# Designing an Antibody Fv Against a TIGR02647 Family Protein

A charged protein surface is already well satisfied by water, so a binder that covers it must replace the hydrogen bonds it displaces. This site on a TIGR02647 family protein from Gammaproteobacteria posed that problem. It combined a helix rich in acidic and basic side chains with loops carrying both polar and hydrophobic groups.

Target sequence, possibly one domain of the protein: MPYHDNVVDELNLLVKFNLRSMQEGIKVHHDAEISLVEAAERLHSKGMITQIDGGYLTDRGVETAEKAHALVAALEVKMY

Starting Fv: VH: QITLKESGPTLVKPTQTLTLTCTVSGFSLTSNGVHWIRQPPGKALEWLGVIYPLDYKFYNAAFMSRLTITKDNSKNQVVLTMNNMDPVDTATYYCARSDLTVNGFAYWGQGTLVTVSS VL: DIQMTQSPSSLSASVGDRVTITCKASQDIDHWLAWYQQKPGKAPKLLIYDATKLHTGVPDRFSGSGYGTDFTFTISSLQPEDIATYFCQQSFSRPYTFGQGTKLEIK

Folding the sequences together gives this model.
Amino acid sequence: MPYHDNVVDELNLLVKFNLRSMQEGIKVHHDAEISLVEAAERLHSKGMITQIDGGYLTDRGVETAEKAHALVAALEVKMY
Amino acid sequence: QITLKESGPTLVKPTQTLTLTCTVSGFSLTSNGVHWIRQPPGKALEWLGVIYPLDYKFYNAAFMSRLTITKDNSKNQVVLTMNNMDPVDTATYYCARSDLTVNGFAYWGQGTLVTVSS
Amino acid sequence: DIQMTQSPSSLSASVGDRVTITCKASQDIDHWLAWYQQKPGKAPKLLIYDATKLHTGVPDRFSGSGYGTDFTFTISSLQPEDIATYFCQQSFSRPYTFGQGTKLEIK
Repeated sequence: MPYHDNVVDELNLLVKFNLRSMQEGIKVHHDAEISLVEAAERLHSKGMITQIDGGYLTDRGVETAEKAHALVAALEVKMY
Repeated sequence: QITLKESGPTLVKPTQTLTLTCTVSGFSLTSNGVHWIRQPPGKALEWLGVIYPLDYKFYNAAFMSRLTITKDNSKNQVVLTMNNMDPVDTATYYCARSDLTVNGFAYWGQGTLVTVSS
Repeated sequence: DIQMTQSPSSLSASVGDRVTITCKASQDIDHWLAWYQQKPGKAPKLLIYDATKLHTGVPDRFSGSGYGTDFTFTISSLQPEDIATYFCQQSFSRPYTFGQGTKLEIK
């Protein structure tokens, strides 16, 4: 399956969460970019974040965010 | 078939260190996190902590000073270490995992009763 | 930490009765609440997740409702095999916390 823009926006939001912090969350304000607001709504409906506008990663959200970080690290080649 | 199984000593003396091993099958520790949860006899379940695939850990602050969770992906083992055991730590200890599609503990080990007494 | 308070602590009902158990969170937990069944000497069994969703293989006489702080678990027609302790769990914020349980007895 190709990566749709919606999936990319969701992955970009997931990797913004700080996995090292036990209680750090994210707030996506209603006047942020519409693609970010809608990505948060979709992540919430998918059970990955605790609130429609961010909050914290659920257990499933942490596991998905870890995979997203690993993919980005593997693909983000900064040679030399 | 996803399974989890706890193993380790069933009797520990006060002040000793408890080490429990959760052996998993049917999934990879590189794909899913494993949680430790205990239940004192006749009391509510208490969440102890979790280790995630990339070794990120969250511990319940009430136990954080004496609790360590580690894993060995190649052995399919998650290890709970709890220092300075006390009689109030007598409980059945479980390892558990959520389902890929739900936020809830869908898979549990059978549990192991650990008694802390002299 | 988020406190989960269940009511009642124990309850006795006849086969065929409708049984209702409530769970109250000390703060808004959205719908990140699960219900478990635990029989003596056994690990908990997940029945309901995300407040209302039936876990795979769970009979449809079990249901959940609620949002925010007040949640309800219902058995529409009690069966003999439903003797157990039932409890809720929030997954909104770590540490995840559990209700103290409701012991359900027949008759």

All structures and binding effects here were computed from modelled interfaces rather than measured. Numbering runs sequentially along each chain, not by an antibody convention. Binder residues are marked VH or VL, and each step began from the best design so far.

## 1. VH position 98

Changing VH serine 98 to threonine, in CDR-H3, left predicted affinity about the same. Threonine kept the hydrogen bond to target Asp59 and added packing against it. However, VH Asn103 lost its contacts with target Thr58 and Arg60, which may have offset the gain. The starting design was retained.

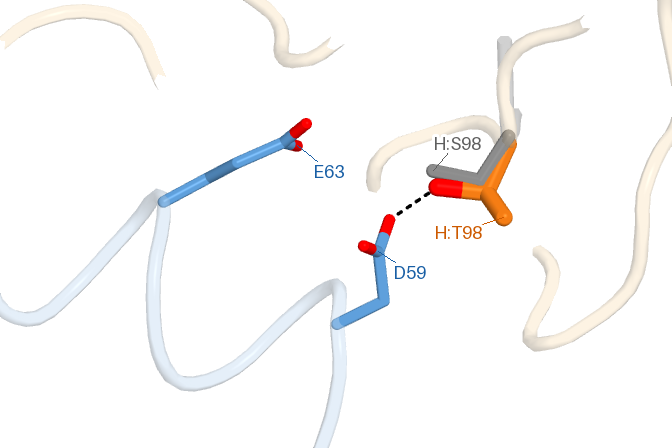
VH serine 98 to threonine beside target Asp59 and Glu63, with the old side chain gray, the new one orange and target residues blue. In every panel, a dashed line is a polar contact in that particular model; the text goes by what most predictions agree on, which may be fewer bonds.

## 2. VH positions 58 and 103

VH phenylalanine 58 to leucine, in CDR-H2, with VH asparagine 103 to leucine, in CDR-H3, ranked level with the start and was not kept. The smaller VH Leu58 still rested against target Met22. VH Leu103 exchanged hydrogen bonds to target Gly47, Thr58 and Arg60 for packing on Gly47. Those bonds may have offered little advantage over bonds to water.

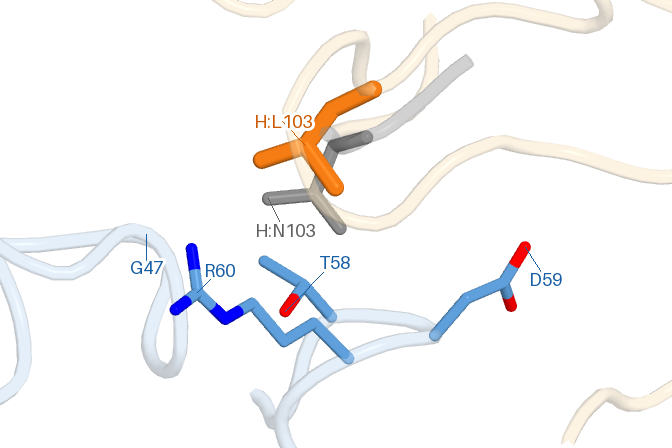
VH asparagine 103 to leucine, with target Gly47, Thr58, Asp59 and Arg60.

## 3. VH positions 52 and 103, VL position 94

Combining VH tyrosine 52 to tryptophan, VH asparagine 103 to glutamate and VL arginine 94 to threonine sharply decreased predicted affinity, and all were discarded. VH Tyr52, in CDR-H2, had hydrogen-bonded to target Asp59 and lain against Asp59, Val62 and Glu63. VL Arg94, in CDR-L3, had bonded to the backbone of target Leu57.

The variant could not be placed reliably, so its contacts were unknown. A bulkier ring or a more negative charge near the acidic helix could have been responsible.

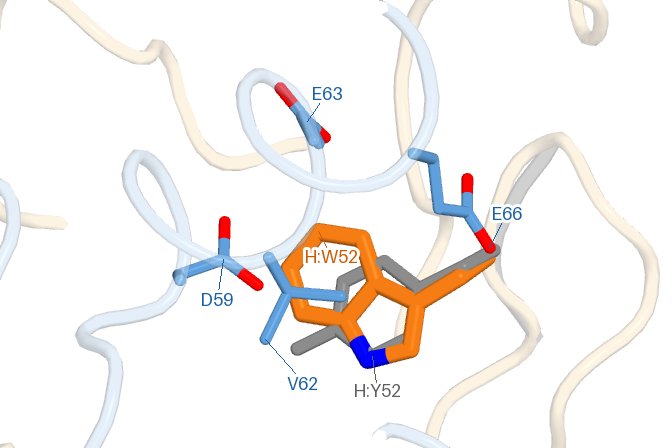
VH tyrosine 52 to tryptophan, overlaid on the earlier design's pose, with target Asp59, Val62, Glu63 and Glu66.

## 4. VH position 33

VH glycine 33 to glutamate, in CDR-H1, ranked far worse and was dropped. The glycine backbone had hydrogen-bonded to target Glu63, whereas the variant had no dependable modelled arrangement. Glycine allows a very close approach, so glutamate probably introduced both crowding and repulsion beside target Asp59 and Glu63.

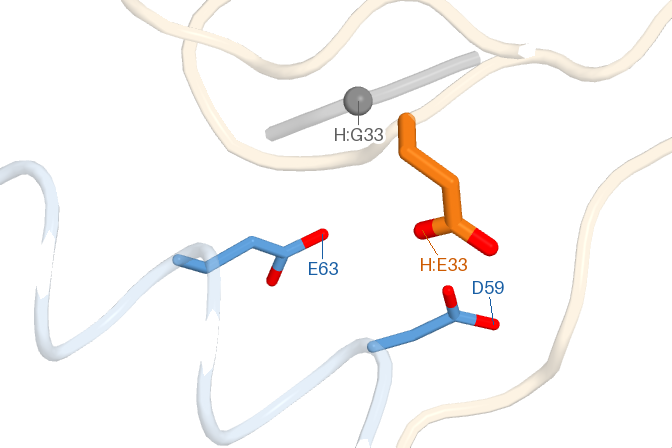
VH glycine 33 to glutamate, with target Asp59 and Glu63.

## 5. VL position 94

Predicted affinity held steady on changing VL arginine 94 to lysine. The charge was preserved, but the hydrogen bond to the target Leu57 backbone gave way to packing against target Met22. That bond therefore appeared replaceable, although arginine stayed in the design.

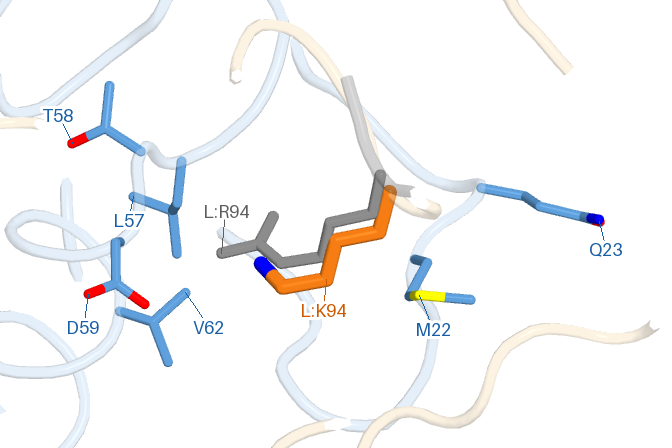
VL arginine 94 to lysine, near target Met22, Gln23, Leu57 and Asp59.

## 6. VH position 100, VL position 92

VH leucine 100 to serine, in CDR-H3, plus VL phenylalanine 92 to aspartate, in CDR-L3, matched the start in silico and was not adopted. VH Ser100 retained the hydrogen bond to target Arg60, which used the binder's backbone and needed no particular side chain. VL Asp92 largely lost the ring's contact with target Thr50, suggesting that this packing was dispensable here.

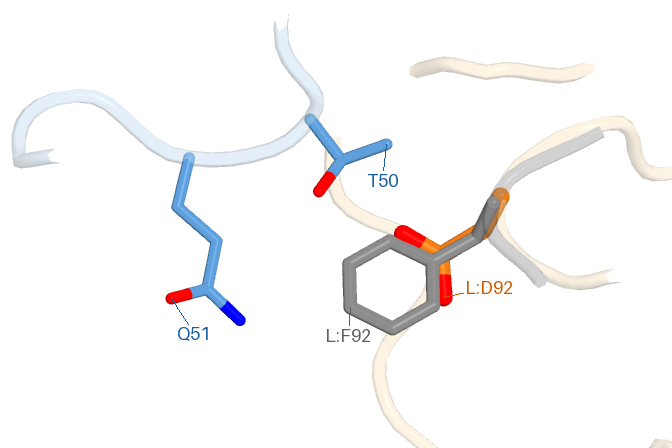
VL phenylalanine 92 to aspartate, with target Thr50 and Gln51.

## 7. VH position 52

VH tyrosine 52 to glycine greatly underperformed in silico, so tyrosine remained. The substitution removed both the hydroxyl that bonded to target Asp59 and the ring that covered the helix, and no trustworthy complex emerged. Unlike step 3, this isolated the position. The tyrosine's contacts probably anchored the interface, though glycine may also have loosened the loop.

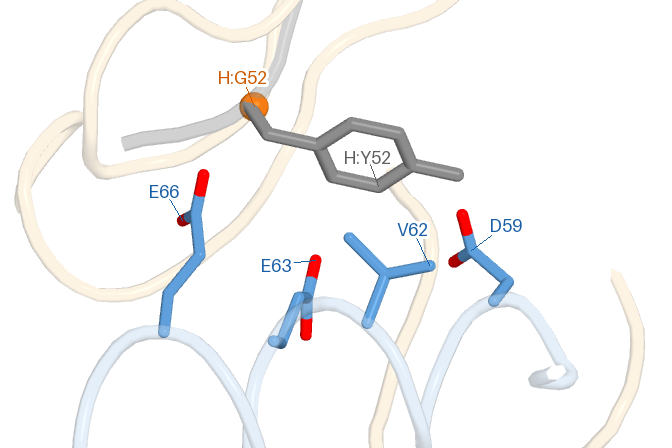
VH tyrosine 52 to glycine, overlaid on the earlier design's pose, with target Asp59, Val62, Glu63 and Glu66.

## 8. VL position 94

VL arginine 94 to tyrosine ranked about the same as the start and was set aside. Like lysine, tyrosine packed against target Met22 instead of bonding to the Leu57 backbone. Because tyrosine is neutral, positive charge seemed unnecessary at this position.

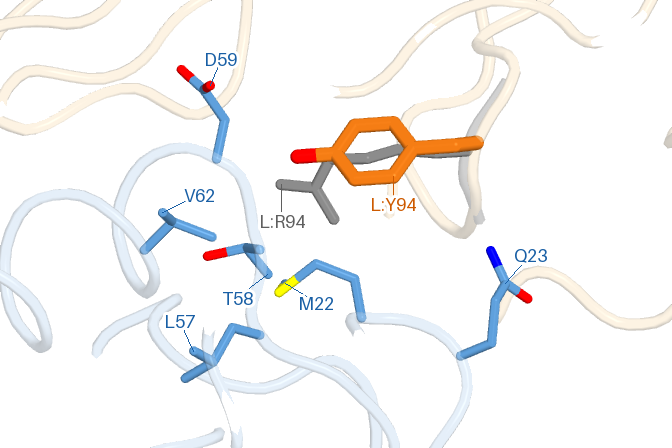
VL arginine 94 to tyrosine, near target Met22, Gln23, Leu57 and Asp59.

## 9. VL positions 30 and 94

Pairing VL aspartate 30 to histidine, in CDR-L1, with VL arginine 94 to asparagine made no appreciable difference to predicted affinity. VL Asp30 had bonded to target His44, while the histidine bonded to and packed against Gln51. VL Asn94 bonded to target Gln23 in place of Leu57. The exchange of polar partners was apparently an even one, and neither substitution was kept.

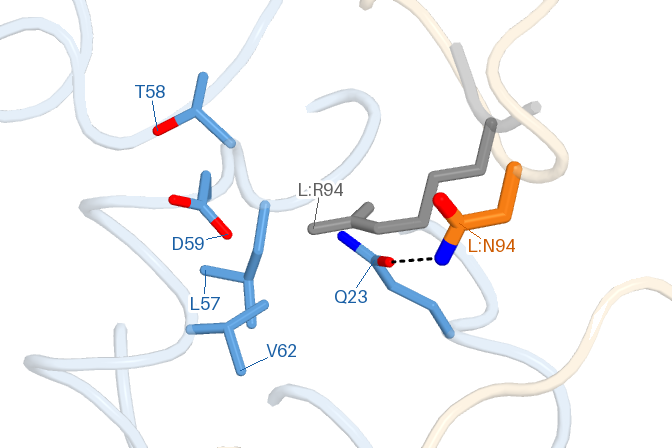
VL arginine 94 to asparagine, near target Gln23, Leu57, Thr58 and Asp59.

## 10. VH position 101

The ranking was essentially unchanged by VH threonine 101 to leucine, in CDR-H3. Threonine had only grazed target Arg60, and leucine merely brushed Met48 and Arg60, so the extra hydrophobic surface probably found little to cover. Neighbouring VH Leu100 lost its backbone bond to target Arg60. The start remained the best design so far.

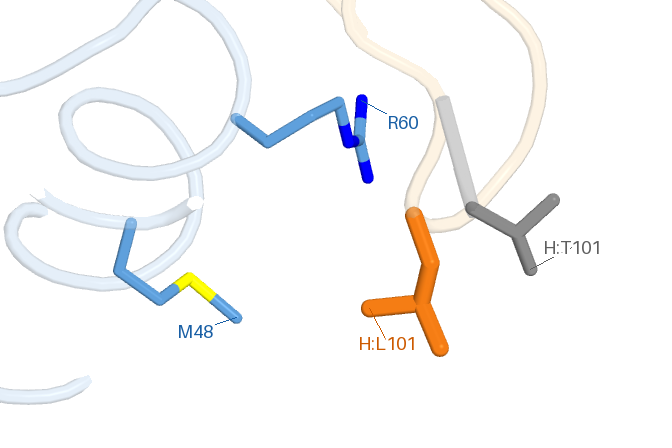
VH threonine 101 to leucine, with target Met48 and Arg60.

## 11. VH positions 31 and 98, VL position 93

Together, VH serine 31 to aspartate, VH serine 98 to threonine and VL serine 93 to arginine greatly increased predicted affinity. In CDR-L3, VL Ser93 had made no consistent contact, but the longer arginine reached target Tyr56, hydrogen-bonding to it and packing against it. Arginine's flat guanidinium group suits such an aromatic partner. VH Thr98 again added packing on target Asp59. In CDR-H1, VH Asp31 lost the backbone bond to target Lys67 and only skimmed Glu63.

VL Arg93 was a plausible contributor, especially as VH Thr98 alone had been neutral, but its effect was not isolated. All three substitutions were carried forward.

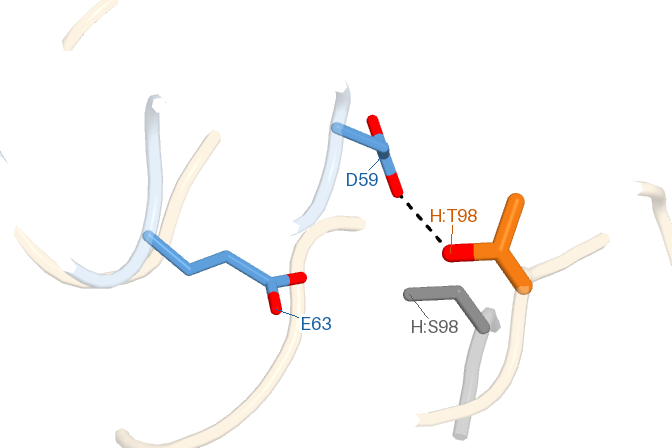
VH serine 98 to threonine, with target Asp59 and Glu63.

## 12. VL position 32

VL tryptophan 32 to leucine, in CDR-L1, ranked alongside the new best design so far. Leucine still packed against target Thr50 but lost the hydrogen bond to its backbone and the contact with Thr58. A smaller hydrophobic group thus seemed sufficient, though tryptophan was retained.

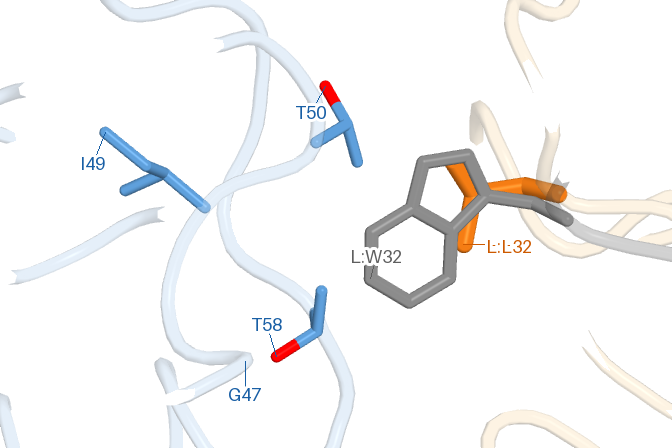
VL tryptophan 32 to leucine, with target Gly47, Ile49, Thr50 and Thr58.

## 13. VH position 58, VL position 93

With VH phenylalanine 58 to tyrosine and VL arginine 93 to aspartate, predicted affinity decreased steeply, and both were rejected. VH Phe58 had packed against target Met22 and Gln23. The tyrosine lay against Met22 and Val62 and bonded to the target Leu19 backbone. Meanwhile, the short, acidic VL Asp93 lost hold of target Tyr56.

That loss offered one explanation, but the added hydroxyl might also have shifted CDR-H2, where VH Pro53 and VH Tyr56 lost contacts with the helix.

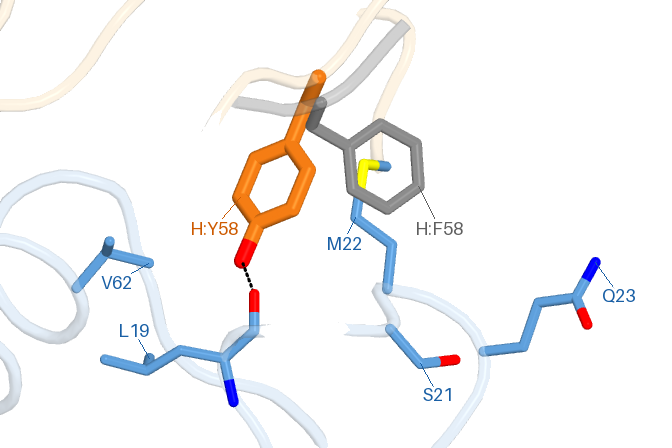
VH phenylalanine 58 to tyrosine, with target Leu19, Ser21, Met22, Gln23 and Val62.

## 14. VH positions 98 and 100

VH threonine 98 to serine with VH leucine 100 to serine outperformed the best design so far in silico, and both were adopted. The restored VH Ser98 kept its hydrogen bond to target Asp59 without packing there, while VL Tyr96 gained packing on that residue. VH Ser100 scarcely reached target Arg60, against which leucine had rested.

Smaller polar side chains may have fitted this charged surface more comfortably, but the contacts did not clearly explain the gain.

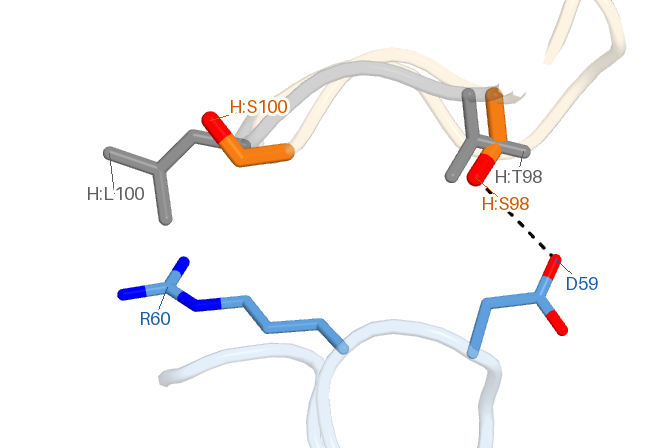
VH threonine 98 to serine and VH leucine 100 to serine, with target Asp59 and Arg60.

## 15. VH positions 54, 58 and 100

A variant carrying VH leucine 54 to proline, VH phenylalanine 58 to tyrosine and VH serine 100 to asparagine ranked far worse and was discarded. In CDR-H2, VH Pro54 still touched target Glu66 but lost the backbone hydrogen bond, as expected for a residue without an amide hydrogen. VH Tyr56 lost its backbone bond to the same glutamate. VH Tyr58 bonded to the target Leu19 backbone and packed on Ser21 instead of Met22 and Gln23, while VH Asn100 made only glancing contacts.

Disrupted bonding to target Glu66 was a plausible cause. However, VH Tyr58 had also appeared in step 13 and could have contributed both times.

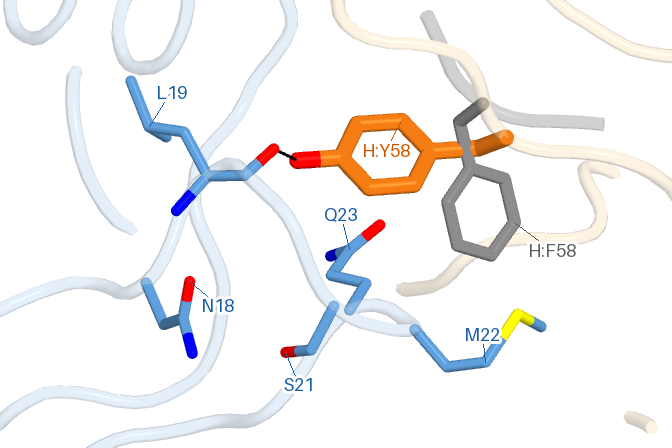
VH phenylalanine 58 to tyrosine, with target Asn18, Leu19, Ser21, Met22 and Gln23.

## 16. VH position 56

VH tyrosine 56 to threonine, in CDR-H2, increased predicted affinity and was carried forward. Tyrosine had packed against target Leu19 and Glu66. Threonine preserved the backbone bond to Glu66, added a side-chain hydrogen bond to it and packed against target Val62. Nearby, VH Tyr52 and VH Leu54 gained packing on target Glu63 and Lys67, respectively.

Here the gain belonged to a single substitution. Threonine's hydroxyl and methyl groups probably suited the adjacent carboxylate and valine.

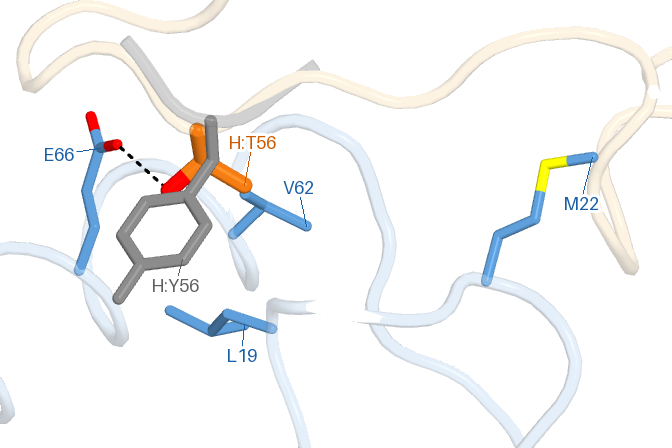
VH tyrosine 56 to threonine, with target Leu19, Met22, Val62 and Glu66.

## 17. VL position 92

VL phenylalanine 92 to methionine performed about equally in silico and was not kept. Methionine maintained packing on target Thr50 and Gln51 but not on target Tyr56. As in step 6, an aromatic ring appeared optional here.

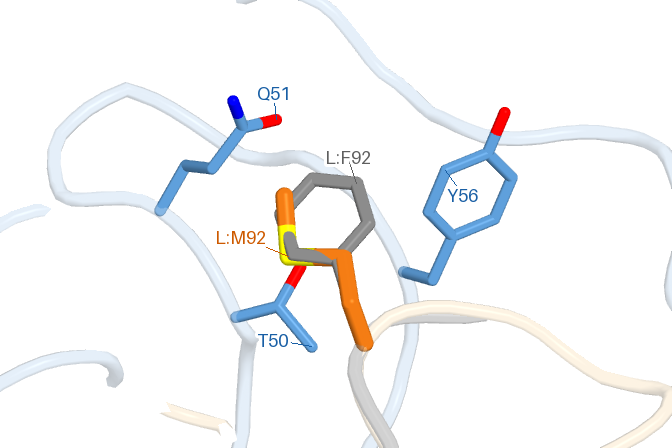
VL phenylalanine 92 to methionine, with target Thr50, Gln51 and Tyr56.

## 18. VH positions 54 and 55, VL position 93

VH leucine 54 to lysine, VH aspartate 55 to asparagine and VL arginine 93 to histidine together left predicted affinity about unchanged, and none was adopted. VH Lys54 kept leucine's contacts, including the backbone bond to target Glu66, and also reached Ala70. VH Asn55 formed a backbone bond to target Glu66, which aspartate had hardly touched. VL His93 still packed against target Tyr56 but traded hydrogen bonds with Gln23 and Tyr56 for bonding to the Met22 backbone. Gains in CDR-H2 may have balanced losses in CDR-L3.

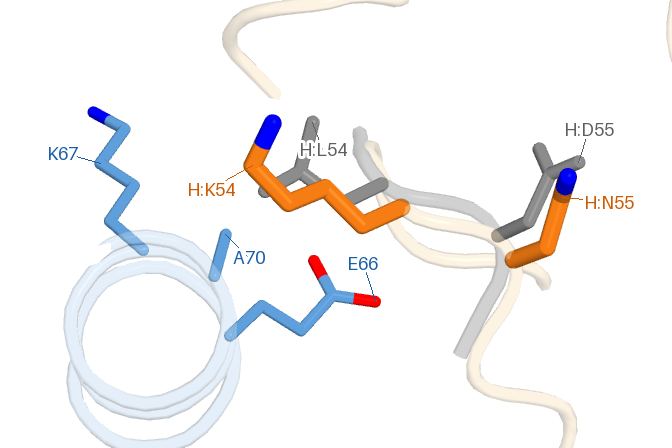
VH leucine 54 to lysine and VH aspartate 55 to asparagine, with target Glu66, Lys67 and Ala70.

## What the predictions favored

The best design overall came from step 16 and ranked far better than the start. It differed from the start by VH Asp31, VH Thr56, VH Ser100 and VL Arg93, and its interface was modelled with confidence.

Final Fv: VH: QITLKESGPTLVKPTQTLTLTCTVSGFSLTDNGVHWIRQPPGKALEWLGVIYPLDTKFYNAAFMSRLTITKDNSKNQVVLTMNNMDPVDTATYYCARSDSTVNGFAYWGQGTLVTVSS VL: DIQMTQSPSSLSASVGDRVTITCKASQDIDHWLAWYQQKPGKAPKLLIYDATKLHTGVPDRFSGSGYGTDFTFTISSLQPEDIATYFCQQSFRRPYTFGQGTKLEIK

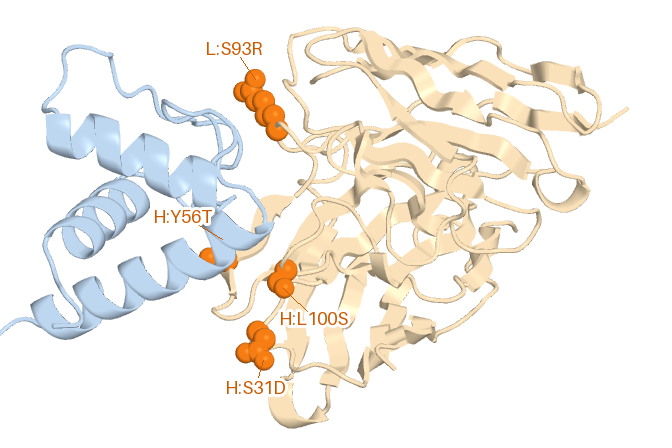
The whole final complex, with the target pale blue, the binder pale orange and side chains that differ from the start as orange spheres.

Along the target helix, the predictions favored closely fitting hydrogen-bond donors for the acidic side chains. Target Asp59 was met by VH His35, VH Tyr52, VH Ser98 and VL Tyr96, with a salt bridge from VL Arg94. Target Glu63 bonded to the backbone of VH Gly33, and target Glu66 to the CDR-H2 backbone and the VH Thr56 hydroxyl. The clearest individual preferences were tyrosine at VH 52, glycine at VH 33 and threonine at VH 56. Serines at VH 98 and 100 were favored as a pair.

At the target loops, the favored designs placed a nonpolar side chain at VH 58 against target Met22, and one able to pack against target Tyr56, such as arginine or histidine, at VL 93. That evidence came from combined substitutions. VL 32, 92 and 94 and VH 101 were more permissive.

The predictions argued against glutamate at VH 33 and against removing the VH Tyr52 side chain. Proline at VH 54, tyrosine at VH 58, aspartate at VL 93 and the trio of VH Trp52, VH Glu103 and VL Thr94 also warranted avoiding, although these were tested only in combinations.